A site that mixes greasy patches with charged side chains poses a double problem: a binder must cover the nonpolar surface without stranding polar groups away from water. The DUF222 domain-containing protein from Kribbella presents such a site, largely helical, with leucines and aromatic rings lying among several arginines. Its partner here is an 89-residue minibinder with three helices.

Target sequence: MVDFEAFDAQLLELADSLEDADDATVAAEVVRMKALAEQIEDERSRELALIRAGKLPELISGPQPGTSPQYWRASTLLAQVISDKGSAADQIAHAERVKAEIGELARQAPPRESRTILRMNSTLKRLIDRRRREIGNDGS

Starting binder: QSEEFEEFINQLTLMQNAFEDNEELSEFLKKLRAIVKEELAKLGDSPEEEKKAKKKVSRFFELLLDEVDEYLEEDDDFFDDEDEEELDE

Predicted starting complex, target first:
């Protein structure tokens, strides 16, 4: 029986092994991994696994996964901003401080992780933009 | 290290609460928390195993951020037009 954890472990190992694989090889592995995902009994896990299998090319060629202390610190800081229960103005100020810290963490990190860390600032920018819209719409 | 994983679990729990009103994100966060806890429980002293666990967790976190980005974009109705009049500074 295949569960989500077993599926994901195979997917991650596969992605690591396919760094320089051609498109035909990657496409064949996507088909194989989707067939494996279909064996998962839990419906929600199966649907998530199918989505992850379809994103195999992005796992191979996209930003490298973060293993550095800088990545993990950045991830934690981002989660703290998202979870912040202050006013919209407080959340904007918090997000702006974290954007600066993430920029610095990206500079300190291994070069292969810089873009992976910096992408978190795109999420923060979207959050800031959304919070600013909420302030502008509060006519009460 | 295990402290990093434990702190990350705590932060994911807080994020899950922040997205209670979004079933898709909440379910994704539950799966990610479960993965982090499982990897923490398997952690030995091997740096290779720790790196593999972190790589697995970070790949899921990147997928979560893609969903968060879409959620943040989807709820933006763009009442202010995409004007280019803004000062590009």
């Amino acid at each position: 029986m295949v569960d989500f954890e077993a599926f994901d472990a195979q997917l991650l190992e596969l992605a690591d092994s396919l760094e320089d694989a051609d498109d035909a090889t990657v496409a064949a592995e996507v088909v194989r991994m989707k067939a494996l995902a279909e064996q998962i009994e839990d419906e929600r896990s199966r649907e998530l696994a199918l989505i992850r299998a379809g994103k195999l090319p992005e796992l191979i060629s996209g930003p490298q996964p973060g293993t550095s202390p800088q990545y993990w610190r950045a991830s934690t800081l981002l989660a703290q901003v998202i979870s912040d229960k202050g006013s919209a103005a407080d959340q904007i100020a918090h997000a702006e401080r974290v954007k600066a810290e993430i920029g610095e963490l990206a500079r300190q990190a291994p070069p292969r992780e810089s873009r992976t860390i910096l992408r978190m600032n795109s999420t923060l920018k979207r959050l800031i933009d959304r919070r600013r819209r909420e302030i502008g719409n509060d006519g009460s | 290290q295990s402290e990093e994983f434990e702190e990350f679990i705590n932060q994911l729990t807080l994020m899950q609460n922040a997205f209670e009103d979004n079933e898709e994100l909440s379910e994704f966060l539950k799966k990610l928390r479960a993965i982090v806890k499982e990897e923490l429980a398997k952690l030995g002293d091997s740096p290779e195993e720790e790196k593999k666990a972190k790589k697995k967790v970070s790949r899921f976190f990147e997928l979560l951020l893609d969903e968060v980005d879409e959620y943040l974009e989807e709820d933006d109705d763009f009442f202010d037009d995409e004007d280019e009049e803004e000062l590009d500074e």

None of these binders has been made or assayed, and every structure and outcome is computed. Each candidate carries three substitutions and is compared with the parent, the best design so far, so an outcome belongs to the whole trio. Substitutions are always in the binder, and target residues are identified as such.

## Candidate 1

Q11S, S58L and L72H span two helices. Gln11 in helix 1 touches target Thr76 and Ala79. In helix 3, Ser58 nestles against target Pro65, Gly66 and Tyr71, hydrogen bonding to the Gly66 backbone, while Leu72 lies on target Arg126, Leu127 and Arg130.

Predicted affinity is much lower. Ser11 retains only target Ala79, Leu58 leaves the loop for target Tyr71 and Trp72, and His72 holds only target Arg130. Lost packing and the missing serine hydroxyl may both contribute.

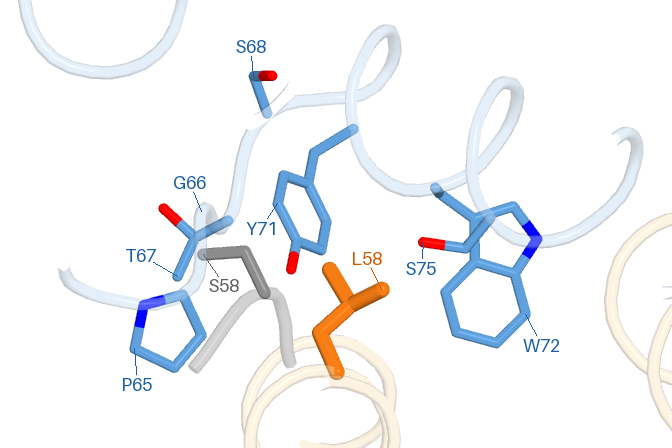
S58L beside target Pro65, Gly66, Tyr71 and Trp72, with the old side chain gray, the new one orange and target residues blue. Dashes in these pictures mark polar contacts in a single prediction; the text follows the consensus of the predictions, so the two can differ.

## Candidate 2

S58W again replaces the serine beside the target loop. D75K reverses a charge paired with target Arg130, and D77F changes a binder loop residue with no stable contact.

The combination is predicted to impair binding severely, and no reliable complex emerges. An indole may not fit the serine's niche, and lysine would face a like charge.

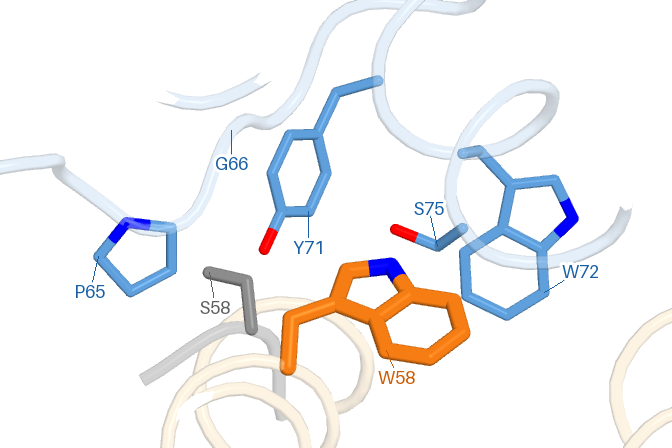
S58W with target Pro65, Gly66, Tyr71 and Trp72.

## Candidate 3

K55R, R59L and F61E all fall in helix 3. Lys55 touches target Pro65, Arg59 touches target Leu12 and Pro65, and Phe61 rests on target Ser75 and Leu78.

This candidate is predicted to bind more weakly. Arg55 keeps its contact, and Leu59 exchanges target Leu12 for Arg52. Glu61 hydrogen bonds to target Tyr71 and Ser75 but abandons Leu78, probably a poor trade for aromatic packing.

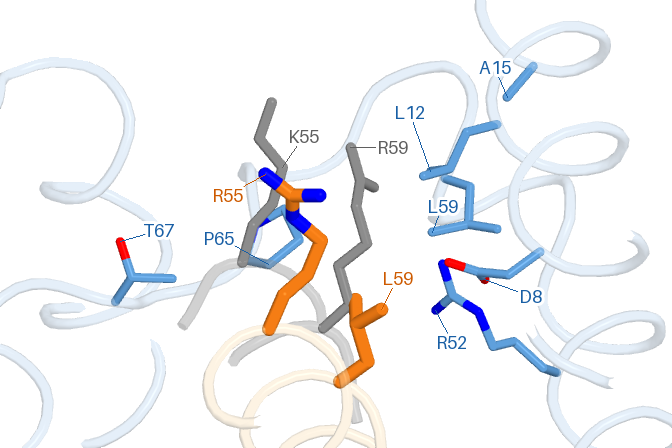
R59L and K55R near target Leu12, Arg52 and Pro65.

## Candidate 4

K55T shortens the residue on target Pro65, and F60Q removes a ring from target Phe4, Asp8 and Arg52. D69L replaces a carboxylate that bridges target Arg119 and Arg126 and hydrogen bonds to Thr123.

The candidate underperforms in silico. Thr55 still meets the proline, but Gln60 only grazes target Asp8, and Leu69 merely leans on target Arg126. Leucine resembles aspartate in shape but lacks its charge, a likely part of the cost.

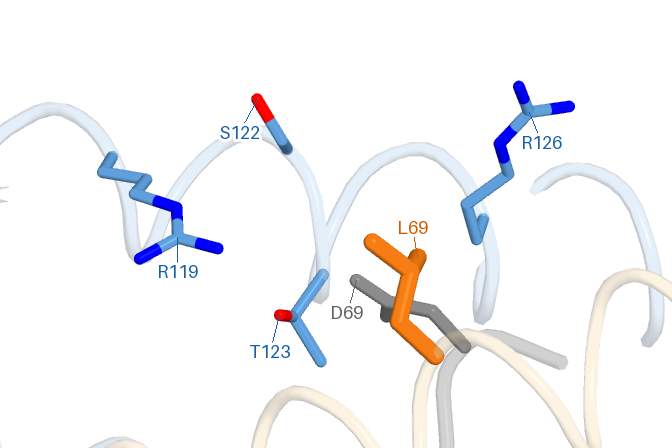
D69L among target Arg119, Thr123 and Arg126.

## Candidate 5

E4K and F5W alter helix 1, where Glu4 brushes target Pro69 and Trp72 and Phe5 sits against that tryptophan. K56L replaces a lysine touching target Asp8.

Predicted affinity falls. Lys4 and Trp5 remain near target Trp72, whereas Leu56 finds no lasting partner. Removing a positive charge from beside an aspartate could be unfavorable.

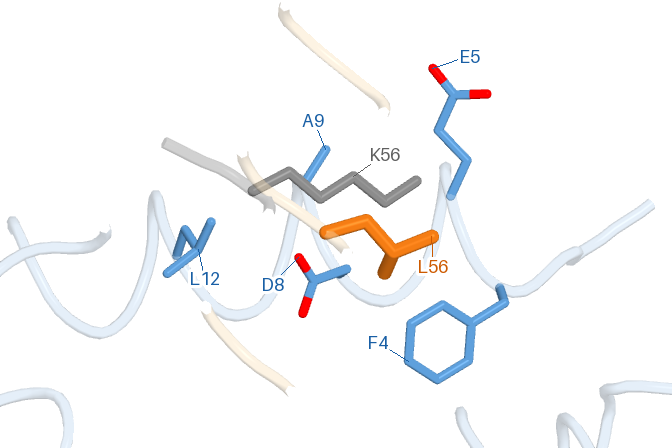
K56L near target Phe4, Glu5, Asp8 and Leu12.

## Candidate 6

E27Q and E38Q neutralize two acids in helix 2, the first touching target Arg44 and the second close to the like charge of target Glu5. K52R changes a residue without a stable contact.

Predicted affinity is essentially unchanged. None of the new side chains engages the target, which suggests that these positions are peripheral, although small effects could cancel.

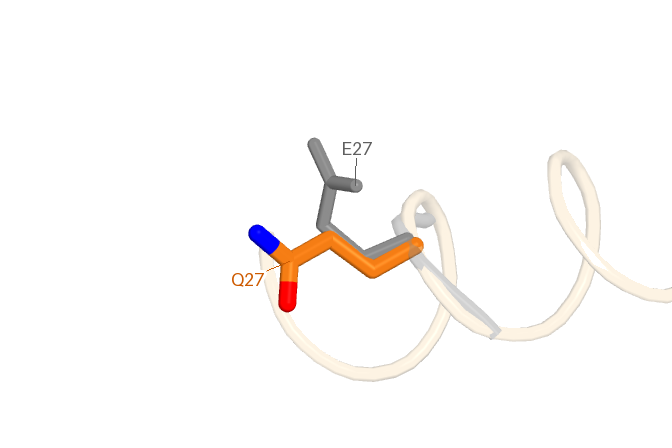
E27Q, with the old binder laid onto the new pose and no target residue near enough to draw.

## Candidate 7

F8T takes a ring off target Trp72. K51Y and K55H put rings in place of lysines touching target Thr67 and Pro65, respectively.

The substitutions are predicted to impair binding. All three positions keep their partners, so the contacts offer no clear explanation, though threonine presumably covers less of the indole than phenylalanine does.

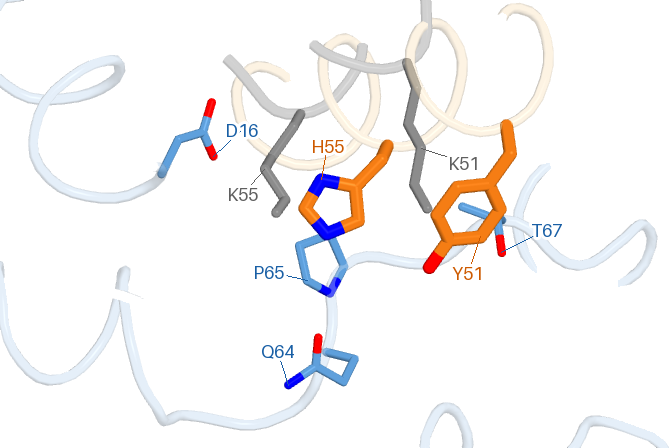
K55H and K51Y beside target Pro65 and Thr67.

## Candidate 8

F8S, D66Q and L72E replace, in turn, the ring on target Trp72, an acid paired with target Arg119, and the leucine on target Arg126, Leu127 and Arg130.

The candidate underperforms badly in silico, with no dependable binding geometry. Giving up two hydrophobic contacts and a salt bridge together may be too much, even though glutamate could in principle pair with the nearby arginines.

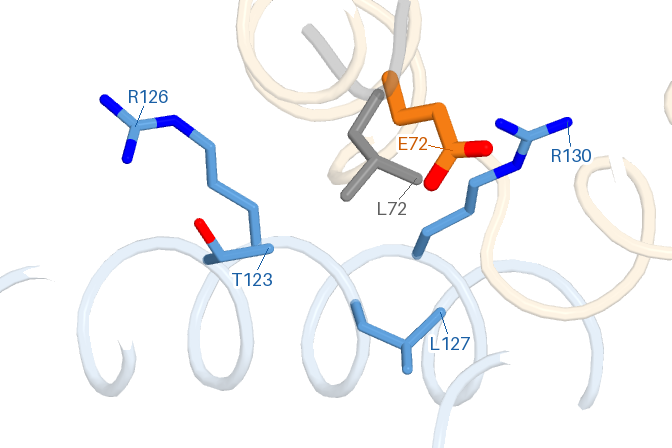
L72E near target Arg126, Leu127 and Arg130, with the variant laid onto the parent's pose.

## Candidate 9

R59K, F60I and F61Q change consecutive residues. Arg59 touches target Leu12 and Pro65, Phe60 covers target Phe4, Asp8 and Arg52, and Phe61 meets target Ser75 and Leu78.

Much weaker binding is predicted. Lys59 retains only the proline, Ile60 loses steady contact, and Gln61 is left with a hydrogen bond to target Ser75. Stripping both rings from the middle of helix 3 is the likeliest cause.

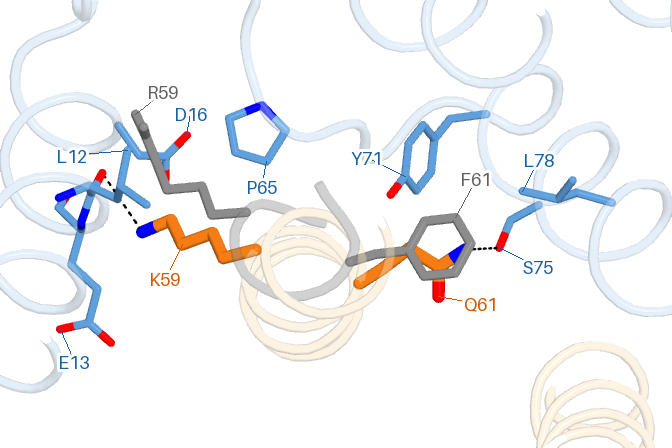
R59K and F61Q with target Leu12, Pro65, Ser75 and Leu78.

## Candidate 10

F5I replaces a ring on target Trp72, and A18L enlarges a residue just reaching target Ile82 and Ser83. F60Y adds a hydroxyl to the ring on target Phe4, Asp8 and Arg52.

Predicted affinity is lower. Leu18 settles against target Ile82, but Ile5 only skims the tryptophan and Tyr60 disengages. Aromatic character alone apparently does not secure the contact at position 60.

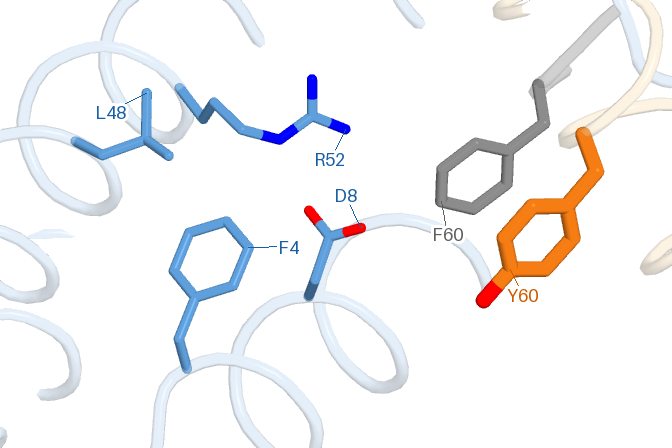
F60Y near target Phe4, Asp8, Leu48 and Arg52.

## Candidate 11

K54D and K55E reverse the charges of two lysines, the first on target Thr67 and Trp72, the second on target Pro65. R59K exchanges the basic residue touching target Leu12 and Pro65.

The result is predicted to bind more weakly. Lys59 keeps both partners, but Asp54 loses the tryptophan and Glu55 is left with glancing contacts. Two more acids in an already acidic binder may be unwelcome here.

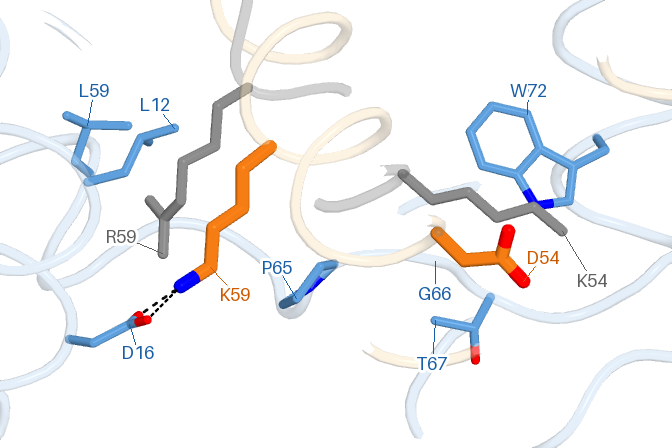
R59K and K54D with target Leu12, Pro65, Thr67 and Trp72.

## Candidate 12

E7L changes a residue on target Thr76. E62N removes an acid bonded to target Tyr71 and Arg119, and L65K puts a charge where leucine meets target Leu78 and Arg119.

These changes are predicted to impair binding. Leu7 disengages, and Asn62 keeps the tyrosine hydrogen bond without the salt bridge. Lys65 hydrogen bonds to target Ser122 and the Arg119 backbone, but sits near that arginine's charge. Repulsion probably replaces attraction.

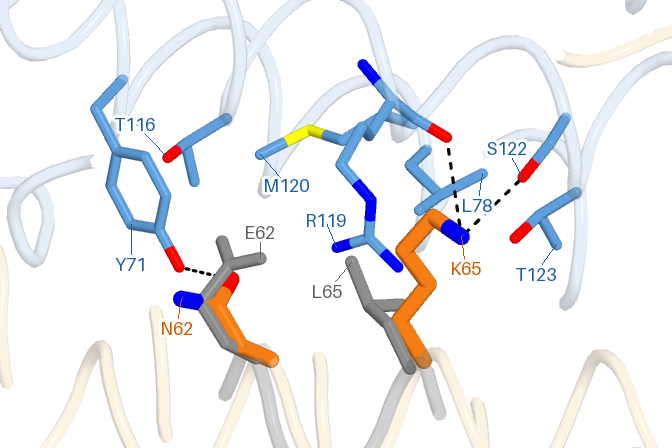
L65K and E62N around target Tyr71, Leu78, Arg119 and Ser122.

## Candidate 13

K54S shortens the lysine on target Thr67 and Trp72, and V57N makes another neighbor of that tryptophan polar. E73D shortens an acid paired with target Arg126.

The trio is predicted to improve binding, and all three substitutions pass into the new parent. Ser54 makes only light contact, Asn57 stays on the tryptophan, and Asp73 preserves the salt bridge. Elsewhere, Glu4 and Gln11 gain hydrogen bonds to target Trp72 and Ser75, respectively. Helix 1 may seat better, but no single substitution can be credited.

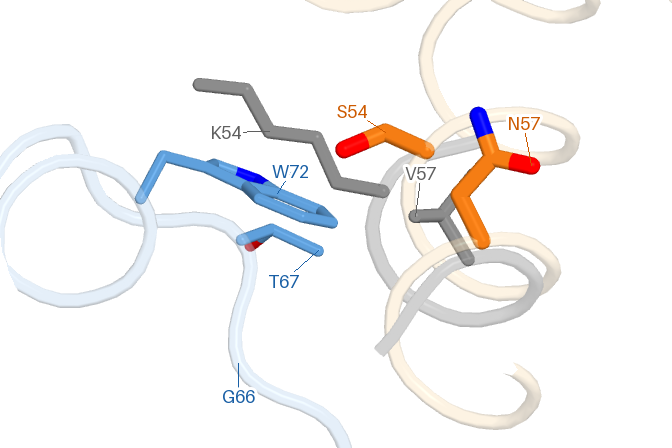
K54S and V57N beside target Gly66, Thr67 and Trp72.

## Candidate 14

F8V and F61N remove rings, one from target Trp72 and one from target Ser75, Leu78 and Met120. D69E lengthens the acid between target Arg119 and Arg126.

Predicted affinity drops sharply, and the model cannot place the binder reliably. Lost aromatic packing is a plausible cause, which leaves the effect of the longer acid unresolved.

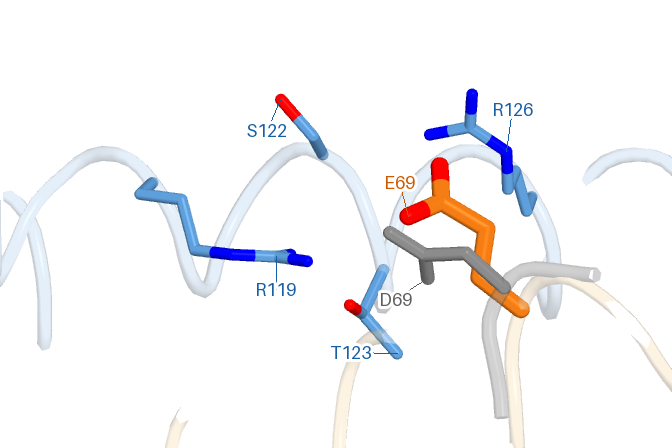
D69E near target Arg119, Thr123 and Arg126, with the variant laid onto the parent's pose.

## Candidate 15

K55W and L72W introduce indoles, the first where lysine touches target Pro65, the second where leucine touches target Arg126 and Leu127. D69S removes the charge between target Arg119 and Arg126.

This candidate falls far below the parent in predicted affinity and yields no trustworthy complex. Serine cannot form the salt bridges, and tryptophan may be too bulky for the leucine's place.

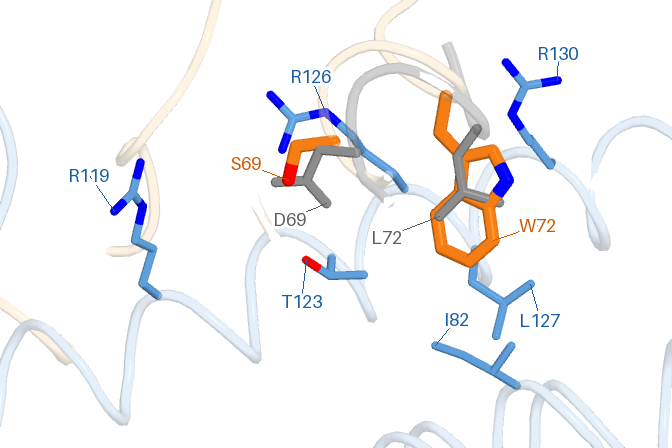
L72W and D69S with target Arg119, Thr123, Arg126 and Leu127.

## Candidate 16

N57Y enlarges a residue on target Trp72. R59L replaces an arginine that now spans target Leu12, Arg52, Leu59 and Pro65, and D83T changes a loop residue without a steady partner.

The candidate underperforms in silico. Tyr57 reaches target Tyr71, Trp72 and Ser75, hydrogen bonding to the serine, while the binder's Leu59 and Thr83 make no lasting contact. Phe8 and Glu4 lose interactions with target Trp72, so the tyrosine may be displacing helix 1.

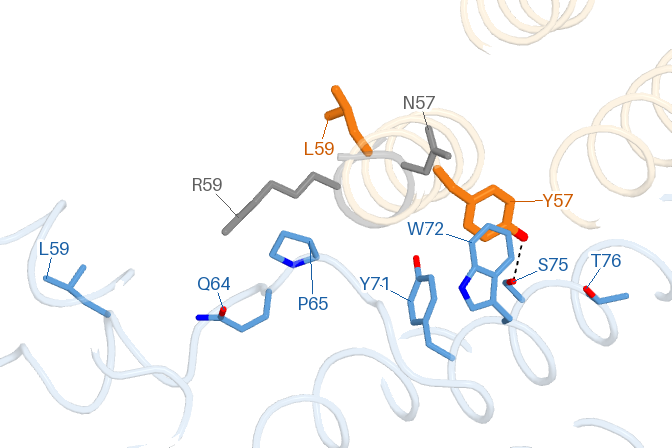
R59L and N57Y with target Leu59, Pro65, Tyr71, Trp72 and Ser75.

## Candidate 17

E39Q changes an acid grazing target Phe4, and F79M a loop residue with no stable contact. S58E replaces the serine hydrogen bonded to target Gly66 and Tyr71.

Predicted affinity is far lower, and the binder shifts. Gln39 and Met79 make no steady contact. Glu58 hydrogen bonds to target Thr67 but loses Gly66 and approaches the like charge of target Glu113. As with leucine and tryptophan, size is a likely problem.

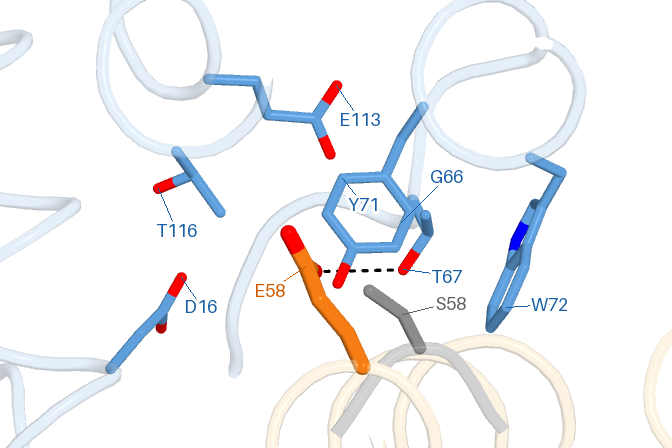
S58E among target Gly66, Thr67, Tyr71 and Glu113.

## Candidate 18

E3A and E24P replace acids that lack steady target contacts. Q11N shortens an amide that hydrogen bonds to target Ser75 and Thr76 and touches Ala79.

The candidate is predicted to bind more tightly and becomes the parent, with all three substitutions retained. Asn11 keeps target Thr76 and Ala79 but releases Ser75, while Ala3 and Pro24 stay out of contact. The contacts do not explain the gain; proline might stiffen the start of helix 2.

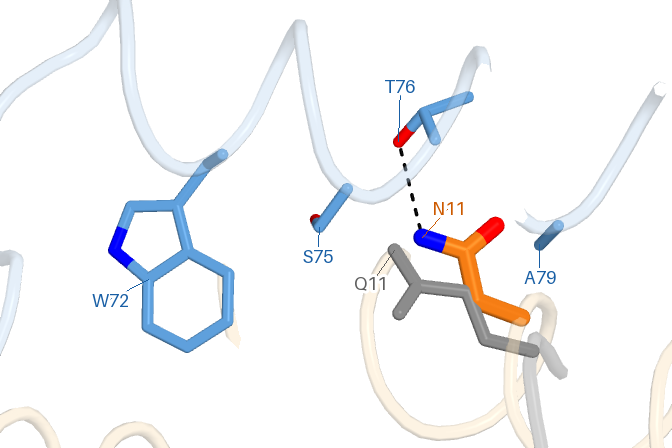
Q11N beside target Ser75, Thr76 and Ala79.

## Candidate 19

L14S replaces a leucine on target Ser83, and S58A deletes the hydroxyl beside target Gly66 and Tyr71. R59K changes the arginine on target Leu12, Leu59 and Pro65.

The candidate matches the parent in silico, though its pose shifts, and it is not carried forward. Ser14 makes a backbone hydrogen bond to target Ser83, and Lys59 retains only the proline. Ala58 loses the side-chain hydrogen bonds yet still fits against target Pro65, Tyr71 and Trp72, suggesting that smallness matters more here than the hydroxyl.

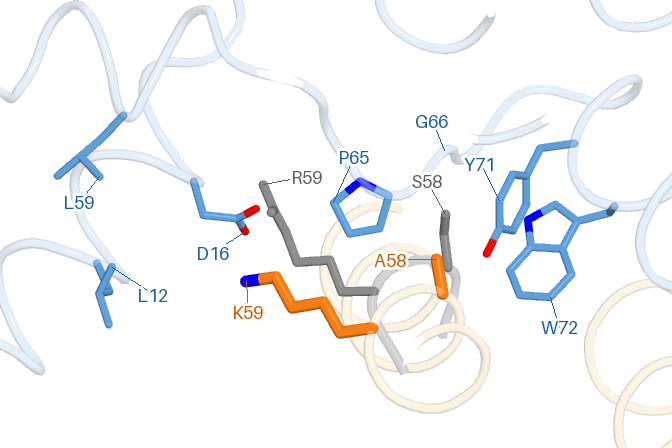
S58A and R59K with target Leu12, Pro65, Gly66 and Tyr71.

## What the target wants

The best design is candidate 18, which carries E3A, Q11N, E24P, K54S, V57N and E73D. It has a confidently modelled interface and higher predicted affinity than the starting binder.

Final binder: QSAEFEEFINNLTLMQNAFEDNEPLSEFLKKLRAIVKEELAKLGDSPEEEKKASKKNSRFFELLLDEVDEYLDEDDDFFDDEDEEELDE

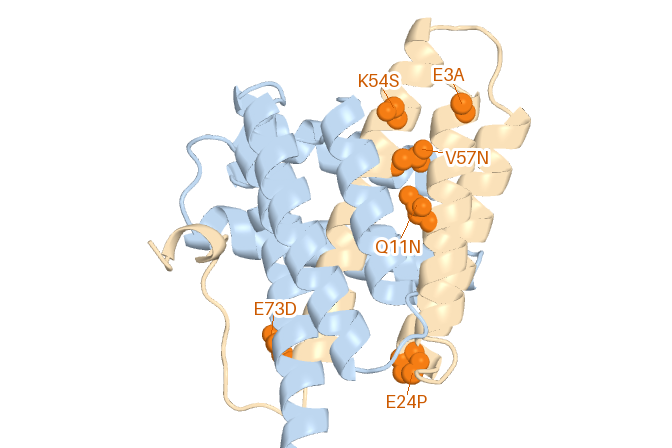
The final complex, with the target pale blue, the binder pale orange and side chains that differ from the start shown as orange spheres.

Because substitutions come in groups, the preferences of each position are inferences. The predictions favor an interface carried by helix 3, with a small residue, serine or alanine, at position 58 against the target loop. Phenylalanine suits position 60, by target Phe4, and position 61, on target Leu78 and Met120. A long basic side chain suits position 59, and leucines at 65 and 72 cover nonpolar surface beside the target's arginines. Acids at 62, 66, 69 and 73 pair with target Arg119 and Arg126.

Helix 1 supports this face with Phe8 on target Trp72, an amide at position 11 by target Thr76, and Met15 and Phe19 on target Ile82. The predictions disfavor bulk at position 58, replacing the rings at 8, 60 and 61, and removing acid or adding positive charge near target Arg119. The improvements in predicted affinity come from modest changes at and beyond the rim that leave this core intact.